# Side-chain replacements in a nanobody directed at an Aeromonas Hpt domain-containing protein

The target was an Hpt domain-containing protein from Aeromonas: GISWLTLFGDEEVARSMAREYLEANRQDGEDMMLALARQDTQALVETAHRIKGAARMVGQQALATEAAQLEAAARLKQLDRLDELGQTVQALMDAIRGEMELWLDE

The starting binder was a nanobody, numbered sequentially like the target: QVQLQESGGGLVQAGGSLRLSCAGSGRLSDFLMVAWFRQAPGKEREFVSSILSGRPFIVYRDSVKGRFTIARDNAANAVYLQMNSLKPEDTAVYYCAAIDDEEEKAYWGQGTQVTVSS

Predicted starting complex, target first:
Amino acid sequence: GISWLTLFGDEEVARSMAREYLEANRQDGEDMMLALARQDTQALVETAHRIKGAARMVGQQALATEAAQLEAAARLKQLDRLDELGQTVQALMDAIRGEMELWLDE
Amino acid sequence: QVQLQESGGGLVQAGGSLRLSCAGSGRLSDFLMVAWFRQAPGKEREFVSSILSGRPFIVYRDSVKGRFTIARDNAANAVYLQMNSLKPEDTAVYYCAAIDDEEEKAYWGQGTQVTVSS
């Protein structure tokens, strides 16, 4: 698929989108970890939905897919799946955050 | 599919303000995002600002950051661009677009002219 950062134009726009994404990534990651610890499935639905949207905006297909699975599992209250799905989402968010931070420092 | 209509353009002196509106024939929140672009004569169309559906995840082109504000009103099914401290270099036709990432398509309005005189 087309990278939405590339579609919107130049590197200035892409860097601005990356900065906004990093703030959302940090906040959403904290919210997800709290919701998982509390087994708060409604908070998890809302947070996974936000993570999915942000991932789609920056073209991170794998994260968007895993966030959609977490959202669905939380909506269905499939409690036995939430920890594993959450760990996968967290790992992807951490990796993307690290890559973007390095890119922004170049 | 959606049809978009921009409004609110016009002639304004430098330092002035305008508010653009983007209204859709279908629900704008069904799209990944709504974005504003602009095109000055003889130049390529350039991104101005975007707002993600479902949350206020907002991006601005650096040259308009702090002067322009994008907002969504889901009840009115509209997206707005408040443009303050306008400069002659902001003169352009402004377009809104609804972005469908699954079909990799953008649906564009017809544009509204913004002219900033010095």

All structures and binding changes were predicted by a model, and none was measured.

## CDR2 and the acidic stretch of CDR3

The model suggested that the first candidate, F57→Y + E104→L, left affinity lower than that of the starting design. Binder F57, in CDR2, had lain against target E20, Y21, A24, A54 and M57, while E104, in CDR3, only grazed the target's N-terminus. A hydroxyl may have suited the largely nonpolar site of F57 poorly, but the candidate could not be placed reliably.

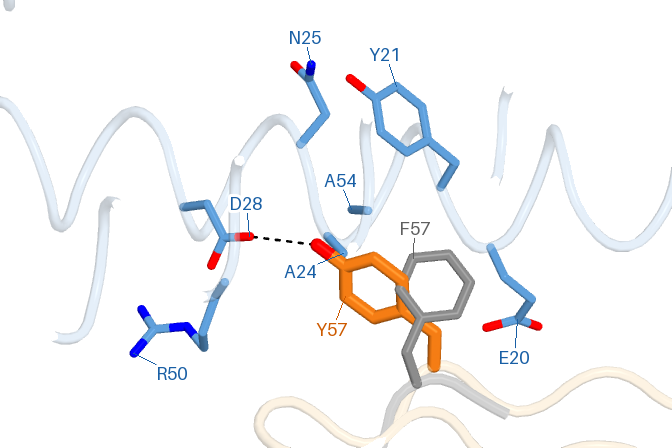
Binder F57→Y near target E20, Y21, A24 and A54, with the old side chain gray, the new one orange and target residues blue. Each close-up shows one of several predicted models, with close polar atoms joined by dashes; the text follows the consensus of the predictions, so the two can differ.

Our model suggested that E104→Q alone scarcely affected recognition, and it was not retained. The glutamate's faint contacts with target G1, I2 and W4 disappeared, as did the packing of binder I99 against W4. The charge at this peripheral position seemed dispensable.

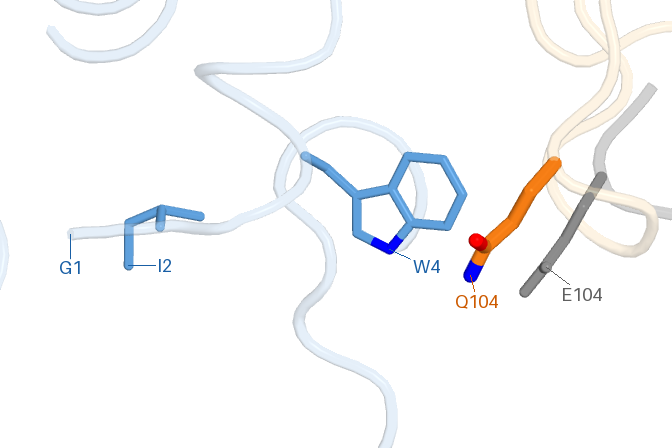
Binder E104→Q beside target G1, I2 and W4.

With F57→A + D101→E + E104→N in place, the binder appeared to underperform the starting design, and no dependable complex emerged. Alanine removed the ring that had covered target A24, A54 and M57. Glutamate lengthened a CDR3 side chain that had touched target W4 and formed a salt bridge with R56. Either could have been costly.

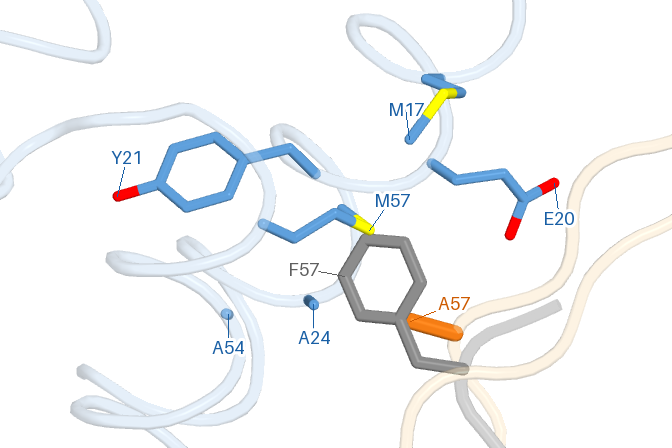
Binder F57→A among target M17, E20, Y21, A24, A54 and M57.

The model suggested that S50→N + G54→D raised affinity, and this candidate became the current lead. Neither CDR2 position had made a lasting contact before. Now N50 brushed target M17 and M57, while D54 lay against target H49 and hydrogen-bonded to it. Binder F47 also reached M17, although F57 left target A54. The hydrogen bond was a plausible source of the gain, but the replacements were not tested separately.

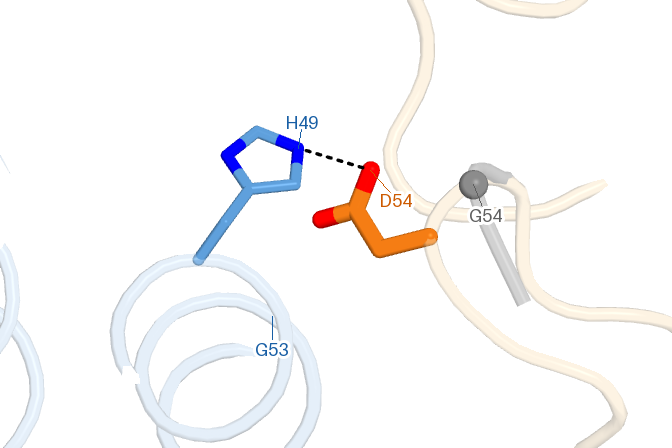
Binder G54→D beside target H49 and G53.

Our model suggested that N50→W + R55→K + F57→Y severely hindered recognition, leaving the binding geometry uncertain. Tryptophan demanded far more room than asparagine near target M17 and M57, and lysine shortened the side chain paired with target D28. Tyrosine at binder position 57 had now featured in two setbacks, though never alone.

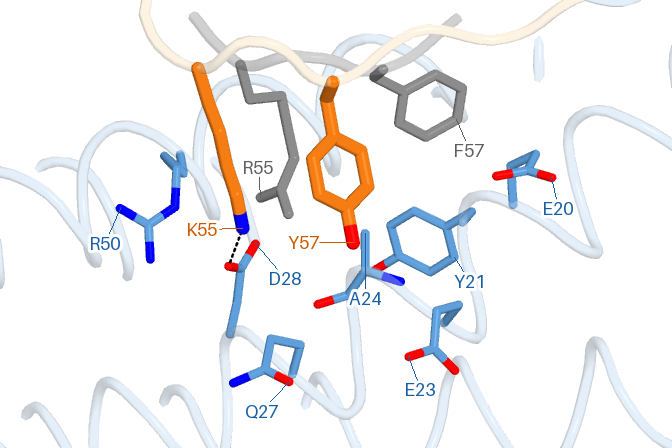
Binder F57→Y and R55→K near target E20, Y21, A24, D28 and R50.

With E103→K in place, the binder was predicted to outbind the current lead, which it replaced. Neither side chain held a contact with the target, so direct interactions did not explain the gain. Reversing a charge in this acidic part of CDR3 may have altered the loop's shape or eased long-range repulsion from a target that is acidic overall.

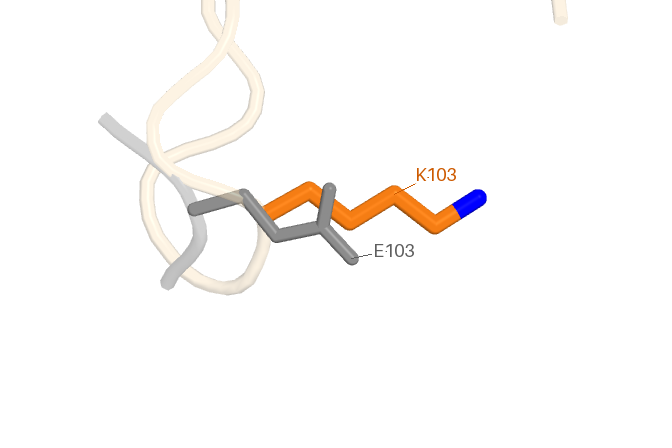
Binder E103→K, with no target residue close enough to be drawn.

## The surface around target M17, A24 and M57

The model suggested that V34→T + N50→S + F57→I increased affinity, and all three were carried forward. Binder position 34, in CDR1, stayed clear of the target, and the restored serine only skimmed M17. Isoleucine gave up the ring's contacts with target E20 and Y21 but kept M57 and reached A24 and A54. Binder R55 also met A24, while losing a hydrogen bond to the backbone of target R50, and binder M33 and D101 lost packing against F8 and R56, respectively. A compact, branched side chain may have fitted better over the two alanines, although its contribution was not isolated.

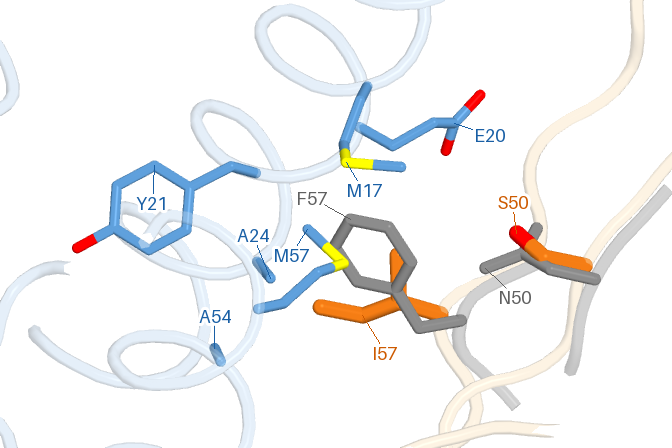
Binder F57→I and N50→S near target M17, E20, Y21, A24, A54 and M57.

Our model suggested that S50→R + I57→L greatly weakened recognition, and it found no trustworthy arrangement of the chains. Arginine brought a long, charged side chain to where serine had just reached target M17, a likely mismatch. Leucine preserved hydrophobicity beside target A24, A54 and M57, but its different branching might also have mattered.

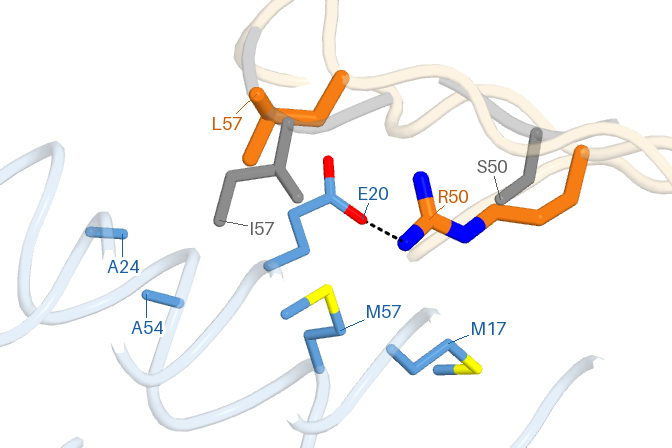
Binder I57→L and S50→R near target M17, E20, A24, A54 and M57.

With L32→I + I58→R + E102→D in place, the binder appeared to fall short of the current lead. In CDR1, L32 had spanned target W4, R56 and M57, whereas isoleucine retained only R56. Binder position 58 remained at the fringe of target E20, and D102 lost the glutamate's slight contact with R56. Binder I99 gained target F8, but R61 lost its salt bridge to D10. That loss and the reduced hydrophobic coverage at position 32 were plausible causes.

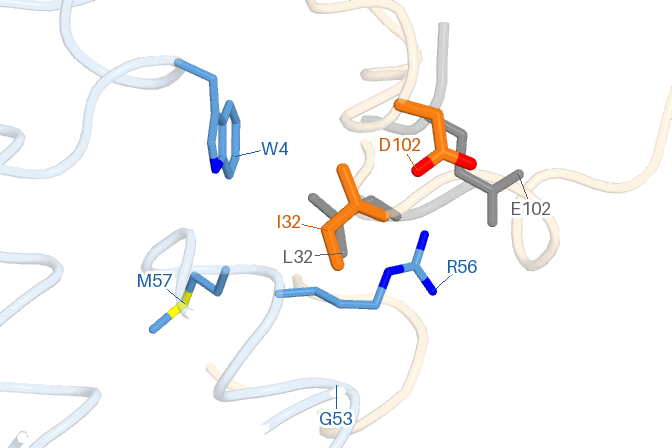
Binder L32→I and E102→D near target W4, G53, R56 and M57.

The model suggested that S50→Y + I57→P left affinity far lower, with no credible docking. Tyrosine was another large residue introduced beside target M17. Proline shortened the side chain serving target A24, A54 and M57 and constrained the CDR2 backbone. Every bulky residue at binder position 50 had accompanied a steep predicted decline, suggesting limited room, although position 57 had changed each time too.

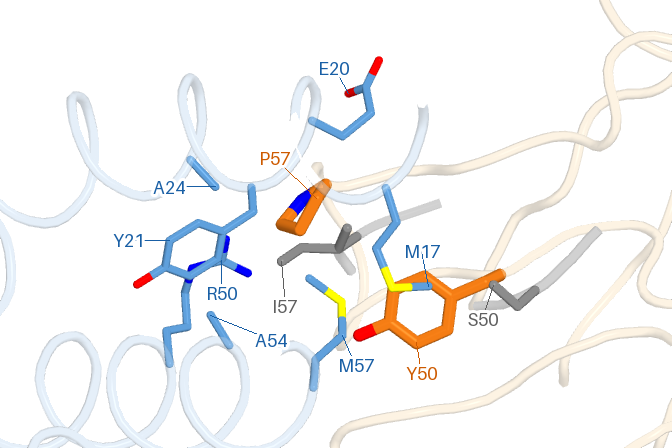
Binder I57→P and S50→Y near target M17, A24, A54 and M57.

Our model suggested that L52→H + R55→Y + I57→R strongly impaired recognition, and the complex could not be modelled with confidence. Binder L52 had rested against target G53 and M57, next to the patch covered by I57, so both nonpolar contacts received polar or charged replacements. Tyrosine also removed the arginine that had bonded to target Q27 and D28. No single cause could be distinguished.

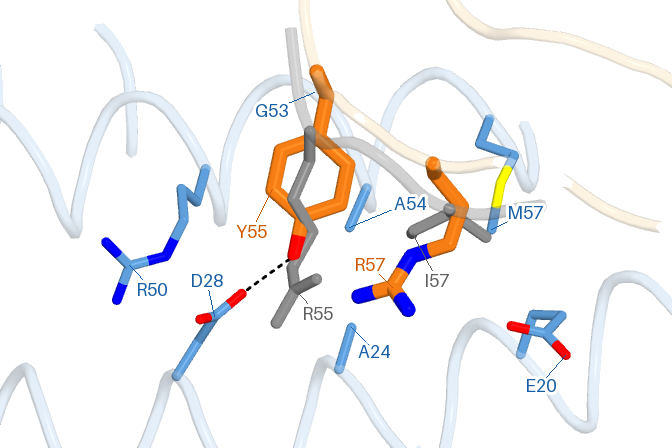
Binder R55→Y and I57→R near target A24, D28, R50, A54 and M57.

With L52→F + E102→W in place, the binder was predicted to fall far behind the current lead. Phenylalanine exchanged target G53 for M17 while keeping M57. Tryptophan, replacing a glutamate that had hardly reached R56, spread across target W4, F8, M17, M57 and G59. However, the binder shifted: R55 moved from target A24 to A54, and I57 lost both. The added bulk apparently made new contacts by displacing the existing fit.

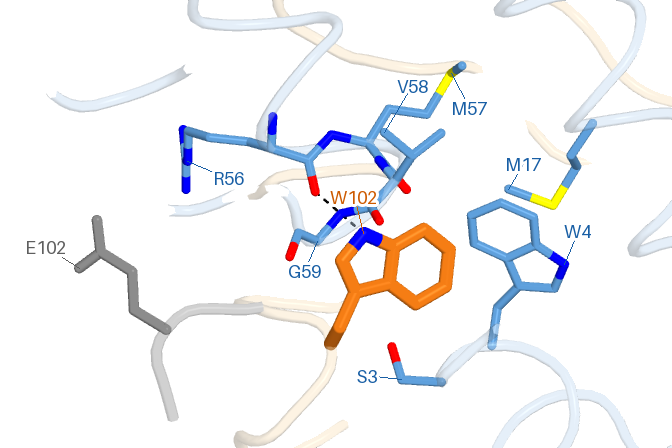
Binder E102→W near target W4, M17, R56, M57 and G59, with the old binder laid onto the new pose.

The model suggested that L52→F + R55→F sharply lowered affinity. Binder F52 again met target M17 and M57, while F55 turned to G53, A54 and M57, without the arginine's bonds to Q27 and D28. Binder D54 lost its packing against H49, and I57 again left target A24 and A54. The rings seemed to compete with I57 for the same surface.

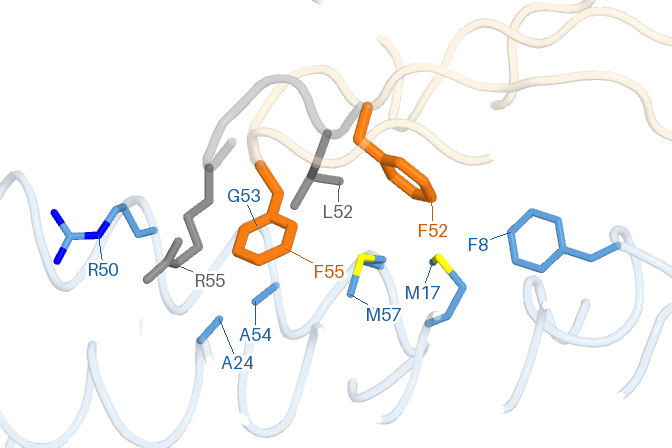
Binder R55→F and L52→F near target M17, A24, G53, A54 and M57.

Our model suggested that V59→F alone greatly hindered recognition. The new CDR2 ring kept valine's contacts with target S16, M17 and E20 and extended to M57. Binder R55 regained its hydrogen bond to the backbone of target R50 but lost A24, and I57 once more lost target A24 and A54. This single replacement gave the clearest evidence that extra bulk near M57 could dislodge neighboring side chains.

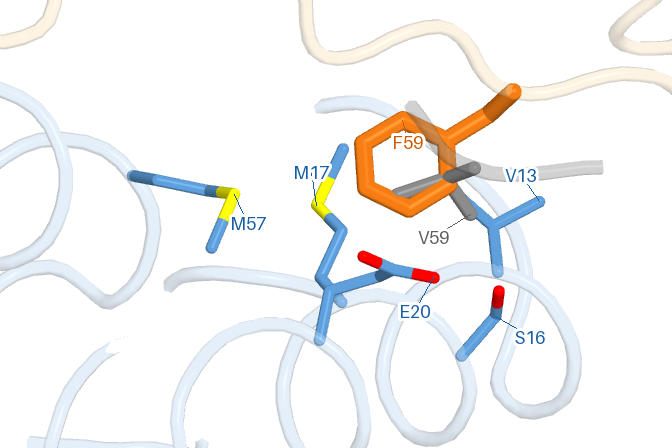
Binder V59→F among target V13, S16, M17, E20 and M57.

## The region of target D28, R50 and G53

With R55→K + E104→Q in place, the binder appeared to underperform the current lead. Lysine kept the salt bridge to target D28 and still lay against the similarly charged target R50, but lacked arginine's contacts with A24 and Q27. Binder position 104 touched target I2 before and after. Since E104→Q had been neutral in the starting design, lysine was the likelier cause.

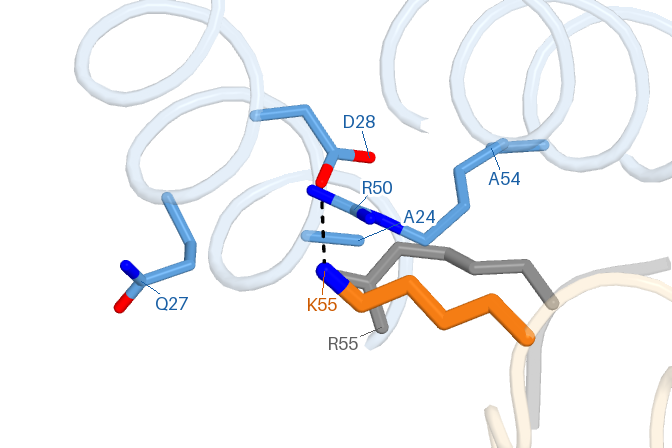
Binder R55→K near target A24, Q27, D28, R50 and A54.

The model suggested that R55→E + I58→L improved affinity, and this candidate became the current lead. Binder position 58 remained marginal to target E20. Glutamate gave up the salt bridge and the A24 and Q27 contacts and sat near the like charge of target D28, yet still lay against target R50, now with an opposite charge. Relief of repulsion from R50 may have outweighed those losses, or leucine may have helped indirectly. The contacts did not settle the matter.

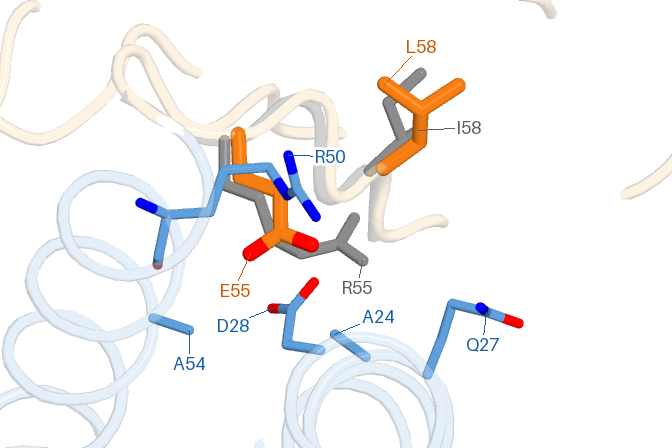
Binder R55→E near target A24, Q27, D28, R50 and A54.

Our model suggested that L32→H + L52→I + E55→K substantially weakened recognition, so the current lead stood. Histidine hydrogen-bonded to the backbone of target G53 and touched R56 and M57, but abandoned W4. Binder I52 added G53 to its M57 contact, and K55 restored both the D28 salt bridge and the repulsion from target R50. Elsewhere, the backbone of binder Y60 bonded to target S16, and E104 touched I2. These additions apparently could not offset the loss of W4, the returning positive charge or the altered branching at position 52.

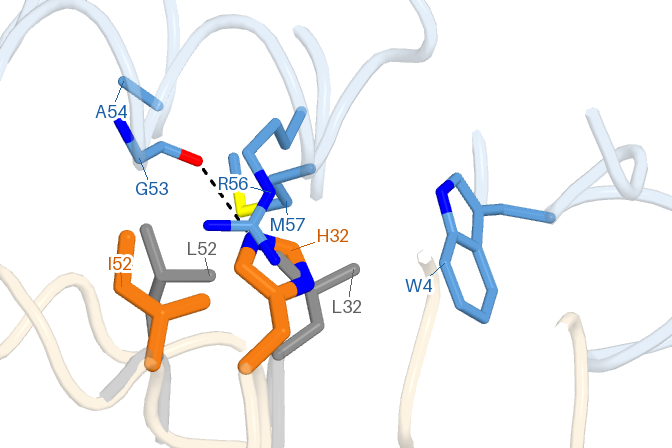
Binder L32→H and L52→I near target W4, G53, A54, R56 and M57.

## The interface as a whole

The best design carried V34→T + G54→D + R55→E + F57→I + I58→L + E103→K. It had a confidently modelled interface and was predicted to bind far better than the starting nanobody.

Its sequence was: QVQLQESGGGLVQAGGSLRLSCAGSGRLSDFLMTAWFRQAPGKEREFVSSILSDEPILVYRDSVKGRFTIARDNAANAVYLQMNSLKPEDTAVYYCAAIDDEKEKAYWGQGTQVTVSS

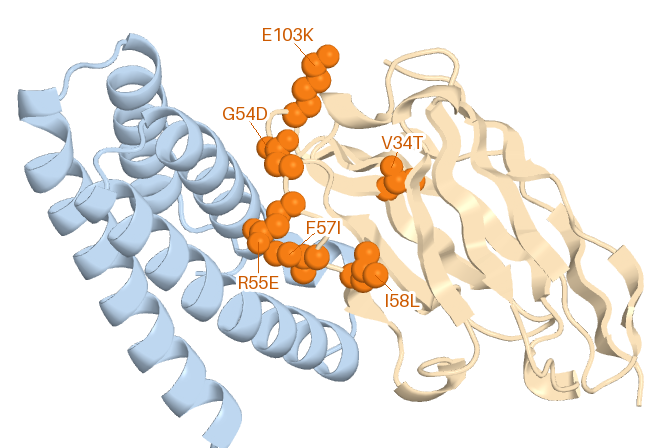
The final complex, with the target pale blue, the binder pale orange and side chains differing from the start shown as orange spheres.

The predictions favored moderately sized hydrophobic side chains at the center of the interface: binder L52 against target M57, I57 over E20, A24, A54 and M57, and V59 along S16, M17 and E20. They also favored keeping L32 against target W4, a contact lost with both alternatives tried. Binder M33, F37 and F47 covered target F8, and I99 touched W4, although these positions were never varied.

Around this core, the preferred design placed binder D54 against target H49 and R56, D101 against R56, and R61 against D10. It combined glutamate at binder position 55, beside target R50, with a small polar residue at position 50 and lysine at the noncontacting position 103. Only that lysine's benefit was shown in isolation.

The predictions disfavored phenylalanine at binder position 59 and, with less certain attribution, bulky residues at 50, 52 and 102, aromatic residues or lysine at 55, and polar residues, alanine or proline at 57. Additional contacts were no advantage when they drew I57 away from target A24 and A54.